Client: The target is a DUF3219 domain-containing protein from Marinococcus: MIYIDSRAFQEETLRRYDRTEEGKQLVEFTFLVTHEEYHDVTVLLYENDFNVQVGESEPFQAEILQYSTDTVNLYEPGSRSRYTLALIEKLTEEPQLFG

The starting nanobody, numbered sequentially like the target, is: QVQLVESGGGLVQPGGSLRLSCAASGSDFSFYAHGWYRQAPGKQRELVAHIDSGGYPYYADSVKGRFTISRDNAKNTVYLQMNSLKPEDTAVYYCNEMPPFHGGYTVRVRPGFTSWGQGTQVTVSS

Predicted complex (target, then binder):
Amino acid sequence: MIYIDSRAFQEETLRRYDRTEEGKQLVEFTFLVTHEEYHDVTVLLYENDFNVQVGESEPFQAEILQYSTDTVNLYEPGSRSRYTLALIEKLTEEPQLFG
Amino acid sequence: QVQLVESGGGLVQPGGSLRLSCAASGSDFSFYAHGWYRQAPGKQRELVAHIDSGGYPYYADSVKGRFTISRDNAKNTVYLQMNSLKPEDTAVYYCNEMPPFHGGYTVRVRPGFTSWGQGTQVTVSS
């Protein structure tokens, strides 16, 4: 189970979960999105600034490194698409006093 | 590089209407999704409406039934029709352009993943 801003995603495959050479957390996984979930998932992912938790691990702030989807269009009832999503920890800059 | 130019903002009385336009250039417009966001003084920017690359719209609860997002691929333009305007709708309105979440594409995030316009002011007051 992978959580993005408290929304639970059941991974089909956890392809990667480790640190880059620069020490950033990286998670890459696949999951299914249904027609009914399409807008909520889309709006969530477009924030591109997430609190991410992999299972019971320590949460981290992340942004999208890369993604892909199936060719399936999610506009019709009964459709499902496989997403592949790679999330990378955001750099912690000096304190952001104004956002 | 993508350029987005909003227009159509202004001063309007409560209950009035405005139509915002967002003219896009420098991209294959029909490939992308587009959104309208707004930011009032002292508040965070919030999503108002989103239209995906296939023309499927989504609205924030605060504007449902009053606002309509649309696009014209021939003119590379996204619109926001705002009806029954309230003082609470007073804000700077921004459009943006984002890669799609469908179609089998692999998208690598880089600077410019989300492109933003400069904004247009909407003021609703008597």
């Amino acid at each position: 189970m992978i959580y993005i801003d408290s929304r639970a995603f059941q991974e089909e495959t956890l392809r990667r979960y480790d640190r880059t050479e620069e020490g950033k957390q990286l998670v890459e996984f696949t999951f299914l999105v249904t027609h009914e979930e399409y807008h909520d998932v889309t709006v969530l992912l477009y924030e591109n600034d997430f609190n991410v938790q992999v299972g019971e691990s320590e949460p981290f702030q992340a942004e999208i490194l890369q993604y892909s989807t199936d060719t399936v269009n999610l506009y019709e009832p009964g459709s499902r698409s496989r997403y592949t999503l790679a999330l990378i920890e955001k750099l912690t800059e000096e304190p952001q006093l104004f956002g | 590089q993508v350029q987005l130019v909003e227009s159509g903002g202004g001063l309007v009385q409560p209950g009035g209407s405005l139509r915002l336009s967002c003219a896009a250039s420098g991209s294959d417009f029909s490939f992308y999704a587009h959104g309208w966001y707004r930011q009032a003084p002292g508040k965070q920017r919030e999503l108002v409406a989103h239209i995906d690359s296939g023309g499927y719209p989504y609205y924030a609860d605060s504007v449902k039934g009053r606002f309509t997002i649309s696009r014209d691929n021939a003119k590379n333009t996204v619109y926001l029709q705002m009806n029954s305007l309230k003082p609470e709708d007073t804000a700077v309105y921004y459009c943006n352009e984002m890669p799609p979440f469908h179609g089998g594409y692999t998208v690598r995030v880089r600077p410019g993943f989300t492109s933003w316009g400069q904004g247009t002011q909407v003021t609703v007051s008597s």

Consultant: Every structure and binding outcome here comes from prediction, with nothing measured.

Client: The first variant is S53->R/F101->M. In the binder's CDR2, S53 grazes target Y75. In CDR3, F101 nestles against target L45, Y46, Y67 and Y83. Is this an improvement or a regression?

Consultant: Neither; predicted binding is on par, so the starting design remains the running best. R53 finds no lasting partner. M101 keeps the phenylalanine's contacts and adds target T42, while binder H102 settles against target Y38, L74 and Y75. A flexible hydrophobic side chain seems able to stand in for the ring.

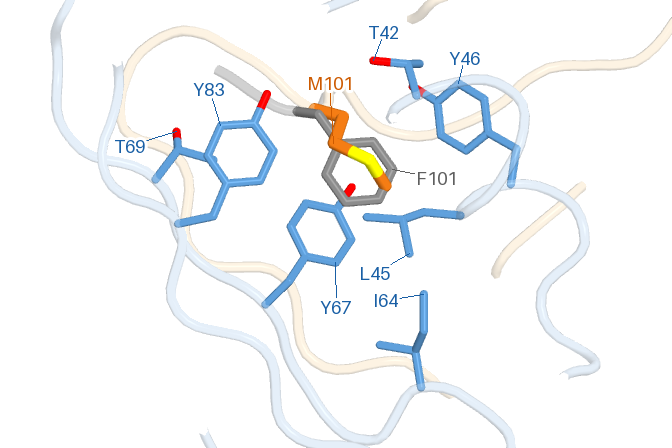
F101->M among target T42, L45, Y46, Y67 and Y83, with the old side chain gray, the new one orange and target residues blue. Throughout, dashed lines are the polar contacts of just the one model drawn; some don't hold up in repeat predictions, and the text doesn't count them.

Client: In CDR3, G104 hydrogen-bonds through its backbone to target T69 and D70, and T106 rests against target Q66. Is the interaction likely to be reinforced by G104->R/T106->V?

Consultant: No, it is likely undermined. The variant has no dependable predicted pose, so I can't describe new contacts or divide the blame.

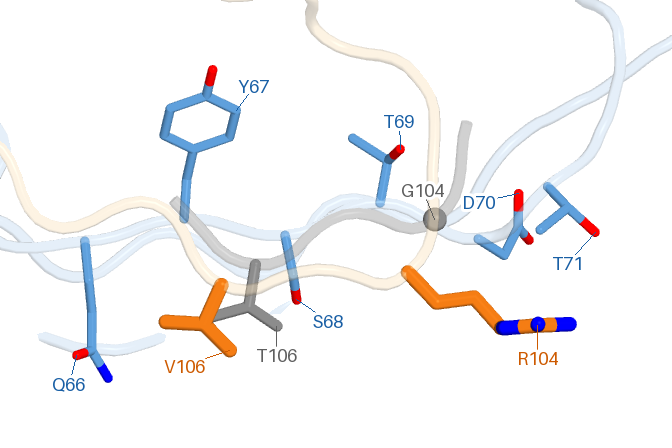
G104->R/T106->V beside target Q66, T69 and D70.

Client: Is G104->Q, replacing that same hydrogen-bonding glycine, worth pursuing?

Consultant: No, it is predicted to bind worse. Q104 leans on target T71 but loses both backbone bonds. Binder G103 takes over the one to T69, and binder G54 loses its bond to target Y75. The loop probably needs a backbone shape that glycine adopts most easily.

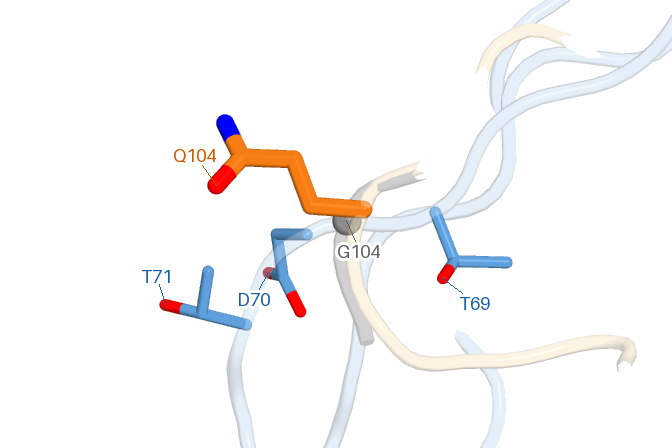
G104->Q near target T69, D70 and T71.

Client: R108 in CDR3 only brushes target L65 and Q66. Is binding preserved, improved or reduced following R108->L?

Consultant: Reduced, in the prediction. Leucine makes the same marginal contact, and binder T106 gains target S68, so the contacts don't explain the drop.

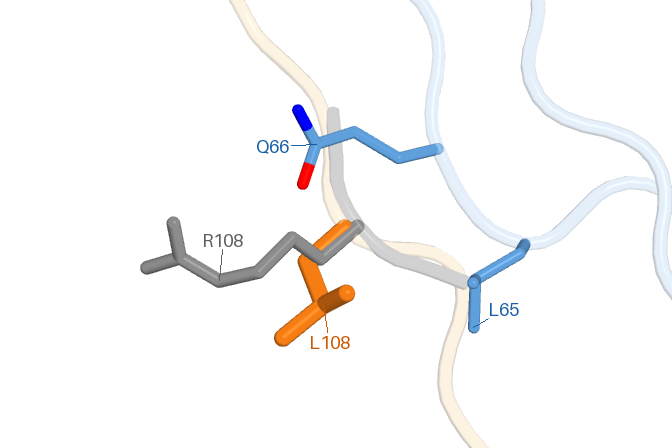
R108->L beside target L65 and Q66.

Client: What about G104->R alone, at the glycine bonded to target T69 and D70? Is that an improvement or a regression?

Consultant: A predicted regression. Like glutamine, arginine lies against target T71 and gives up the backbone bonds, with binder G103 picking up T69. New contacts from binder P99 to target Y67 and binder H102 to target Y75 don't compensate. Two different side chains now point to a need for glycine's backbone freedom.

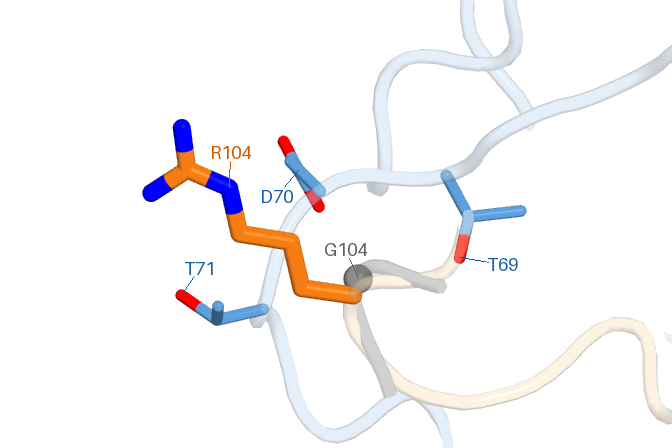
G104->R near target T69, D70 and T71.

Client: P100->L/R108->F changes a CDR3 proline whose backbone bonds to target Y67, along with the arginine skimming target L65 and Q66. Is the interaction likely to be reinforced?

Consultant: No, it is likely undermined severely, and the binder can't be placed reliably. Losing the proline may loosen the loop, but its effect can't be separated from that of F108.

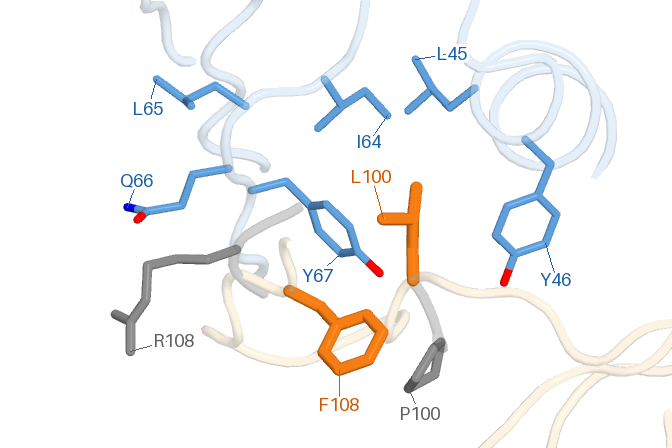
P100->L/R108->F laid onto the earlier design's pose, near target L65, Q66 and Y67.

Client: D52 in CDR2 lies against target Y38 and Y75 and hydrogen-bonds to both. Is D52->G worth pursuing?

Consultant: No, its predicted binding is weaker. Glycine retains only a faint touch on Y75, and binder Y56 loses target Y38. A carboxylate is a good acceptor for tyrosine hydroxyls, so the aspartate probably helps hold this patch together.

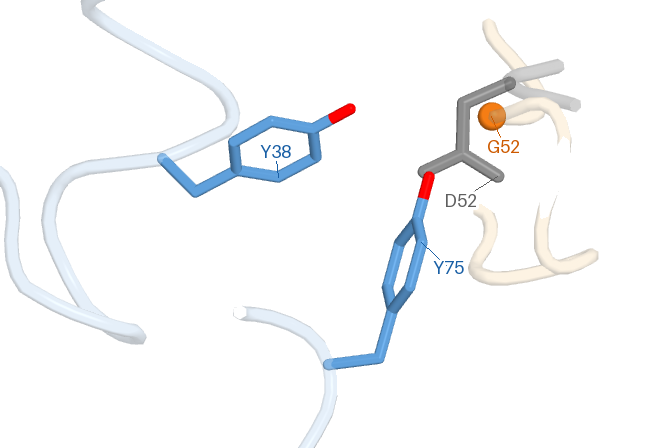
D52->G beside target Y38 and Y75.

Client: In CDR3, M98 sits against target Y46, while R108 is at the fringe of target L65 and Q66. How does binding fare following M98->F/R108->S?

Consultant: It is predicted to be reduced, with no trustworthy pose to inspect. Either substitution could be responsible, although every variant so far that replaces R108 has fallen behind.

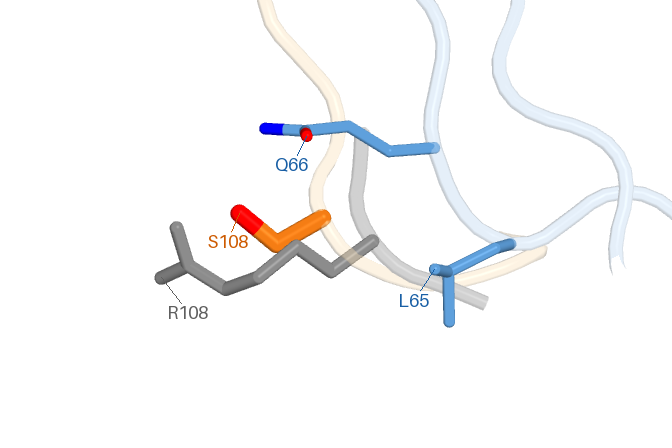
R108->S near target L65 and Q66.

Client: A33 in CDR1 just reaches target Y46. Is A33->I an improvement or a regression?

Consultant: A regression, as modelled. Isoleucine does press against Y46, and binder H102 and G103 gain contacts. However, binder L47, Y56 and F101 lose target V43, Y38 and Y83, respectively. The branched side chain may shift the binder enough to loosen contacts elsewhere.

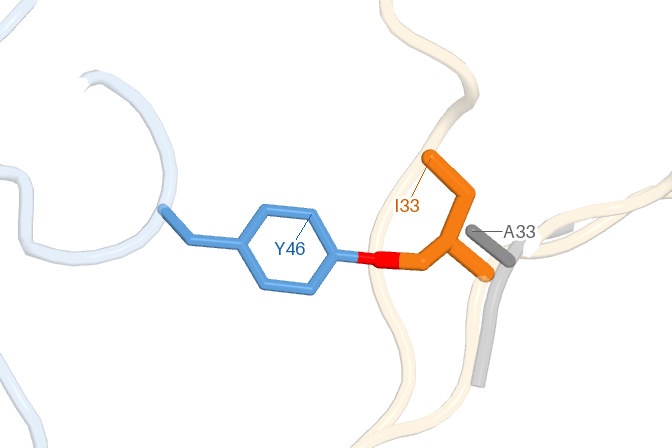
A33->I next to target Y46.

Client: Y56 in CDR2 contacts target Y38, H39 and Y75, and H102 in CDR3 lightly touches target Y38, T69 and Y75. Is the interaction likely to be reinforced by Y56->W/H102->F?

Consultant: Yes, likely reinforced, and this becomes the running best, with both substitutions carried forward. W56 keeps the tyrosine's partners, extends to target H35 and L74, and hydrogen-bonds to H39. F102 rests on target N73, while binder D52 lets go of Y75. The indole's broad face and NH donor plausibly suit this aromatic patch, but the gain belongs to the pair.

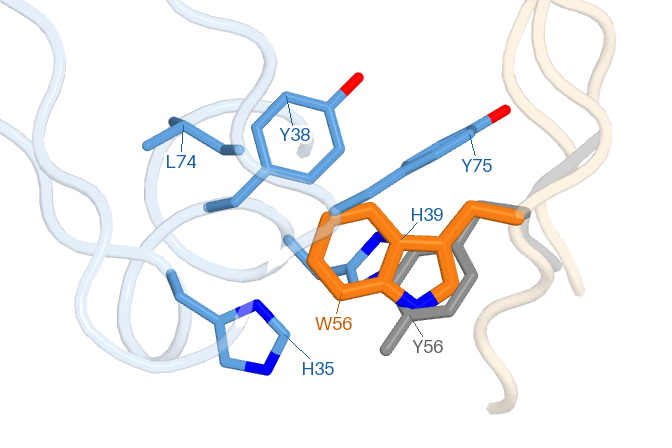
Y56->W among target H35, Y38, H39, L74 and Y75.

Client: In the running best, P99 bonds through its backbone to target Y46, and F101 sits among target T42, L45, Y46, Y67 and Y83. Is P99->N/F101->W worth pursuing?

Consultant: No, it is predicted to bind far worse. Both new residues keep those contacts, but binder W56 loses its bond to target H39, and binder V109 trades target L65 for Y67. A looser loop or an oversized ring could each disturb the fit.

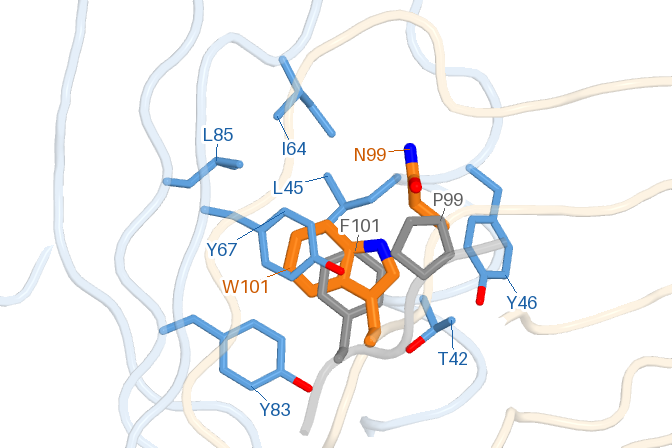
F101->W/P99->N by target T42, L45, Y46, Y67 and Y83.

Client: Y105 in CDR3 makes only glancing contact with target Y67, S68 and T69. Is binding preserved, improved or reduced following Y105->P?

Consultant: Sharply reduced, the prediction says. Proline has no stable contact, binder G104 loses its backbone bond to target D70, and binder F113 leaves target Y67. Proline restricts the backbone and lacks an amide hydrogen, which probably distorts this stretch.

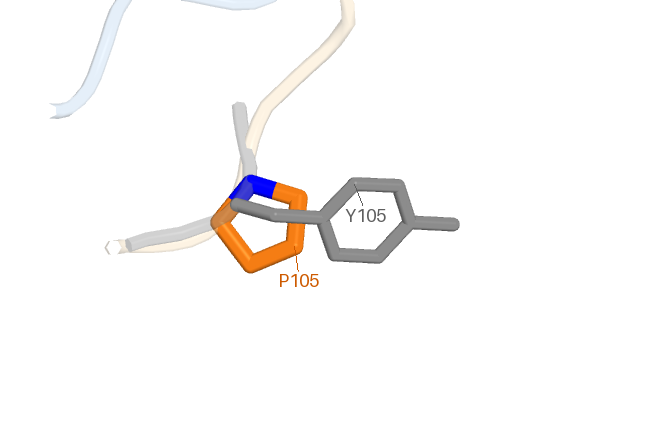
Y105->P, with no target residue close enough to be drawn.

Client: P57 in CDR2 grazes target H39. Is P57->Y an improvement or a regression?

Consultant: A large predicted regression. Tyrosine gets no better hold on H39, and neighbouring binder W56 loses its hydrogen bond there. Binder D52 and F102 gain target Y75, and binder F101 gains target I64, without making up for it. The proline may help orient the tryptophan.

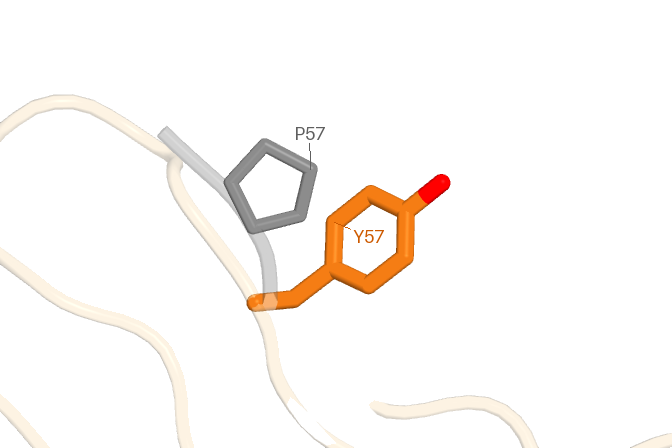
P57->Y, with no target residue near enough to be drawn.

Client: Is the interaction likely to be reinforced by P99->L, at the proline whose backbone bonds to target Y46?

Consultant: No, it is likely undermined. The bond survives, and binder V109 and F113 even gain target Y67 and N48, so the contacts offer no explanation. Since the asparagine variant also falls behind, I suspect proline's rigidity helps shape CDR3.

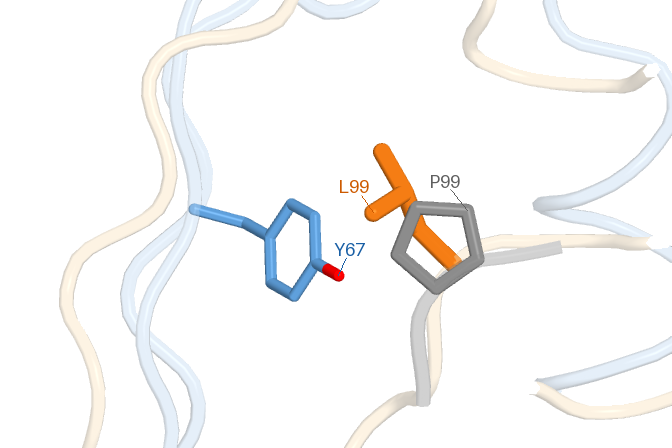
P99->L near target Y67.

Client: G54 in CDR2 has no persistent target contact in the running best. Is G54->M worth pursuing?

Consultant: Not for binding, which is predicted to be about the same, so the glycine stays. Methionine merely skims target N73. There seems to be room here, but little for it to grip.

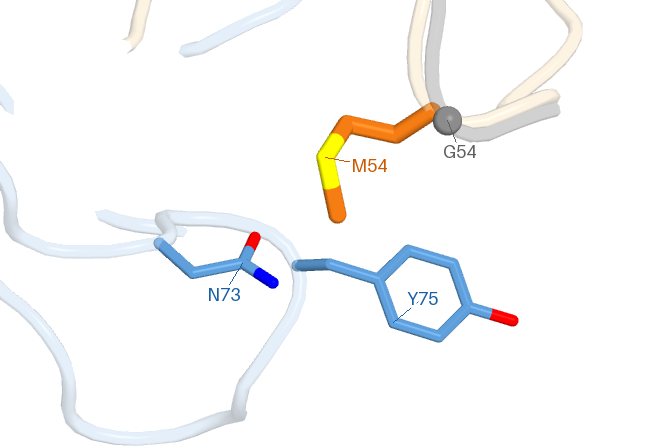
G54->M near target N73 and Y75.

Client: H50 in CDR2 now lies in light contact with target H39, T42 and Y46. What happens to binding following H50->D?

Consultant: It is predicted to be greatly reduced, and no convincing pose emerges. One possibility is that aspartate puts a negative charge against the target's helical face, where it loses water without finding a partner.

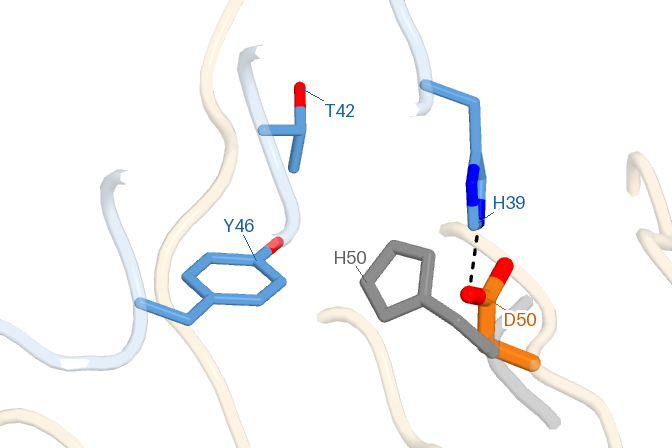
H50->D facing target H39, T42 and Y46.

Client: Binder W56 spans target H35, Y38, H39, L74 and Y75 and hydrogen-bonds to H39. Is W56->F an improvement or a regression?

Consultant: A predicted regression. Phenylalanine keeps Y38, H39 and Y75 but no longer reaches H35 or L74, and its ring has no NH to donate. This single substitution supports the idea that tryptophan's size and hydrogen bond are useful here.

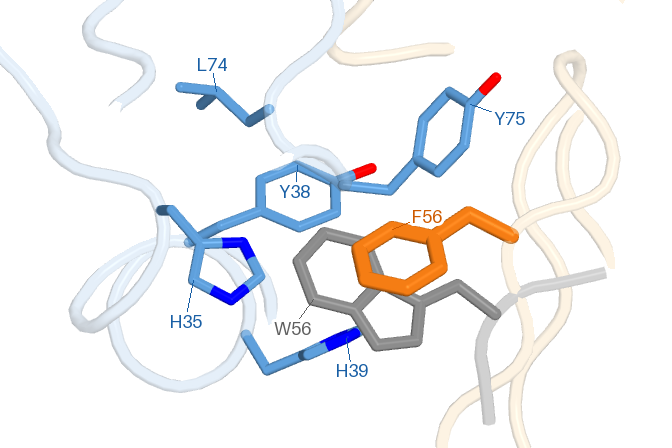
W56->F among target H35, Y38, H39, L74 and Y75.

Client: Binder F102 rests against target N73. Is the interaction likely to be reinforced by F102->M?

Consultant: Yes, likely reinforced, and this is the new running best. M102 lies against target Y38, L74 and Y75 instead. Binder D52 regains its bond to Y75, and binder T106 adds target S68. The flexible, nonpolar chain probably fits this hydrophobic cluster better than a rigid ring does.

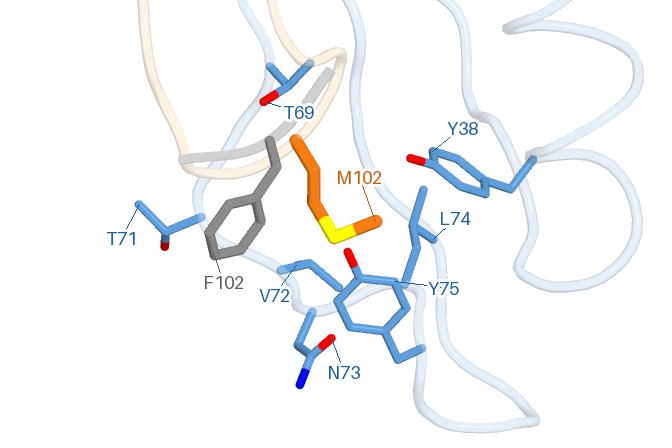
F102->M among target Y38, N73, L74 and Y75.

Client: Binder F101 contacts target T42, L45, Y46, Y67 and Y83, and binder Y105 brushes target Y67, S68 and T69. Is F101->L/Y105->W worth pursuing?

Consultant: Not for binding; the prediction is essentially unchanged, and neither substitution is kept. L101 retains those contacts and the backbone bond to Y83, while W105 makes a backbone bond with T69. As with methionine earlier, position 101 seems to accept a nonaromatic hydrophobic residue.

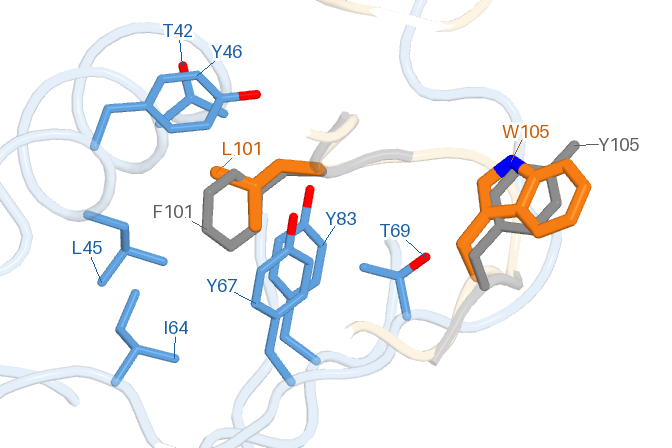
F101->L/Y105->W near target L45, Y46, Y67, T69 and Y83.

Client: Which design is best overall?

Consultant: The one carrying Y56->W/H102->M. It is predicted to bind far better than the start, with moderate confidence in the modelled interface. Its sequence is: QVQLVESGGGLVQPGGSLRLSCAASGSDFSFYAHGWYRQAPGKQRELVAHIDSGGWPYYADSVKGRFTISRDNAKNTVYLQMNSLKPEDTAVYYCNEMPPFMGGYTVRVRPGFTSWGQGTQVTVSS

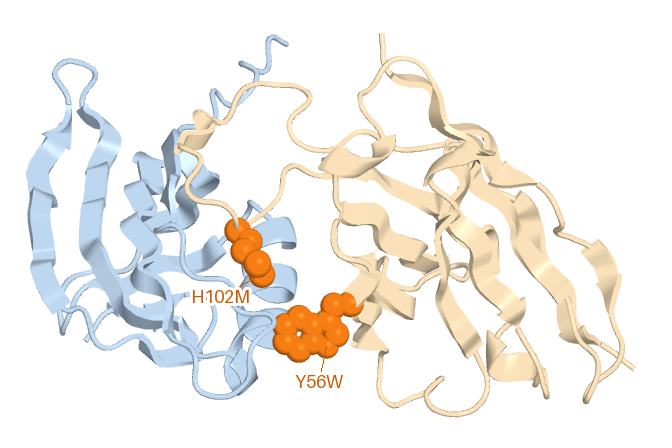
The whole final complex, with the target pale blue, the binder pale orange and the side chains that differ from the start as orange spheres.

Client: What does this target want from a binder?

Consultant: The predictions favor covering the patch around target H35, Y38, H39, L74 and Y75. On the binder, that means a large ring that can donate a hydrogen bond at 56, a flexible hydrophobic side chain at 102, and an acceptor such as aspartate at 52. Binder 101 needs a hydrophobic residue among target T42, L45, Y46, Y67 and Y83. Variants with phenylalanine, methionine or leucine there perform comparably, though the last two appear only in paired substitutions.

They also favor preserving the shape of CDR3, whose backbone bonds to the target's strand and adjoining loop: binder V109 with target L65, V107 with Y67, and G104 with T69 and D70. Keep binder G104, P57, P99 and R108, and probably P100 and M98.

On the binder, avoid bulk at 33, aspartate at 50 and proline at 105. Light contact is no guarantee that a position is free to change, and extra contacts do not always bring better predicted binding.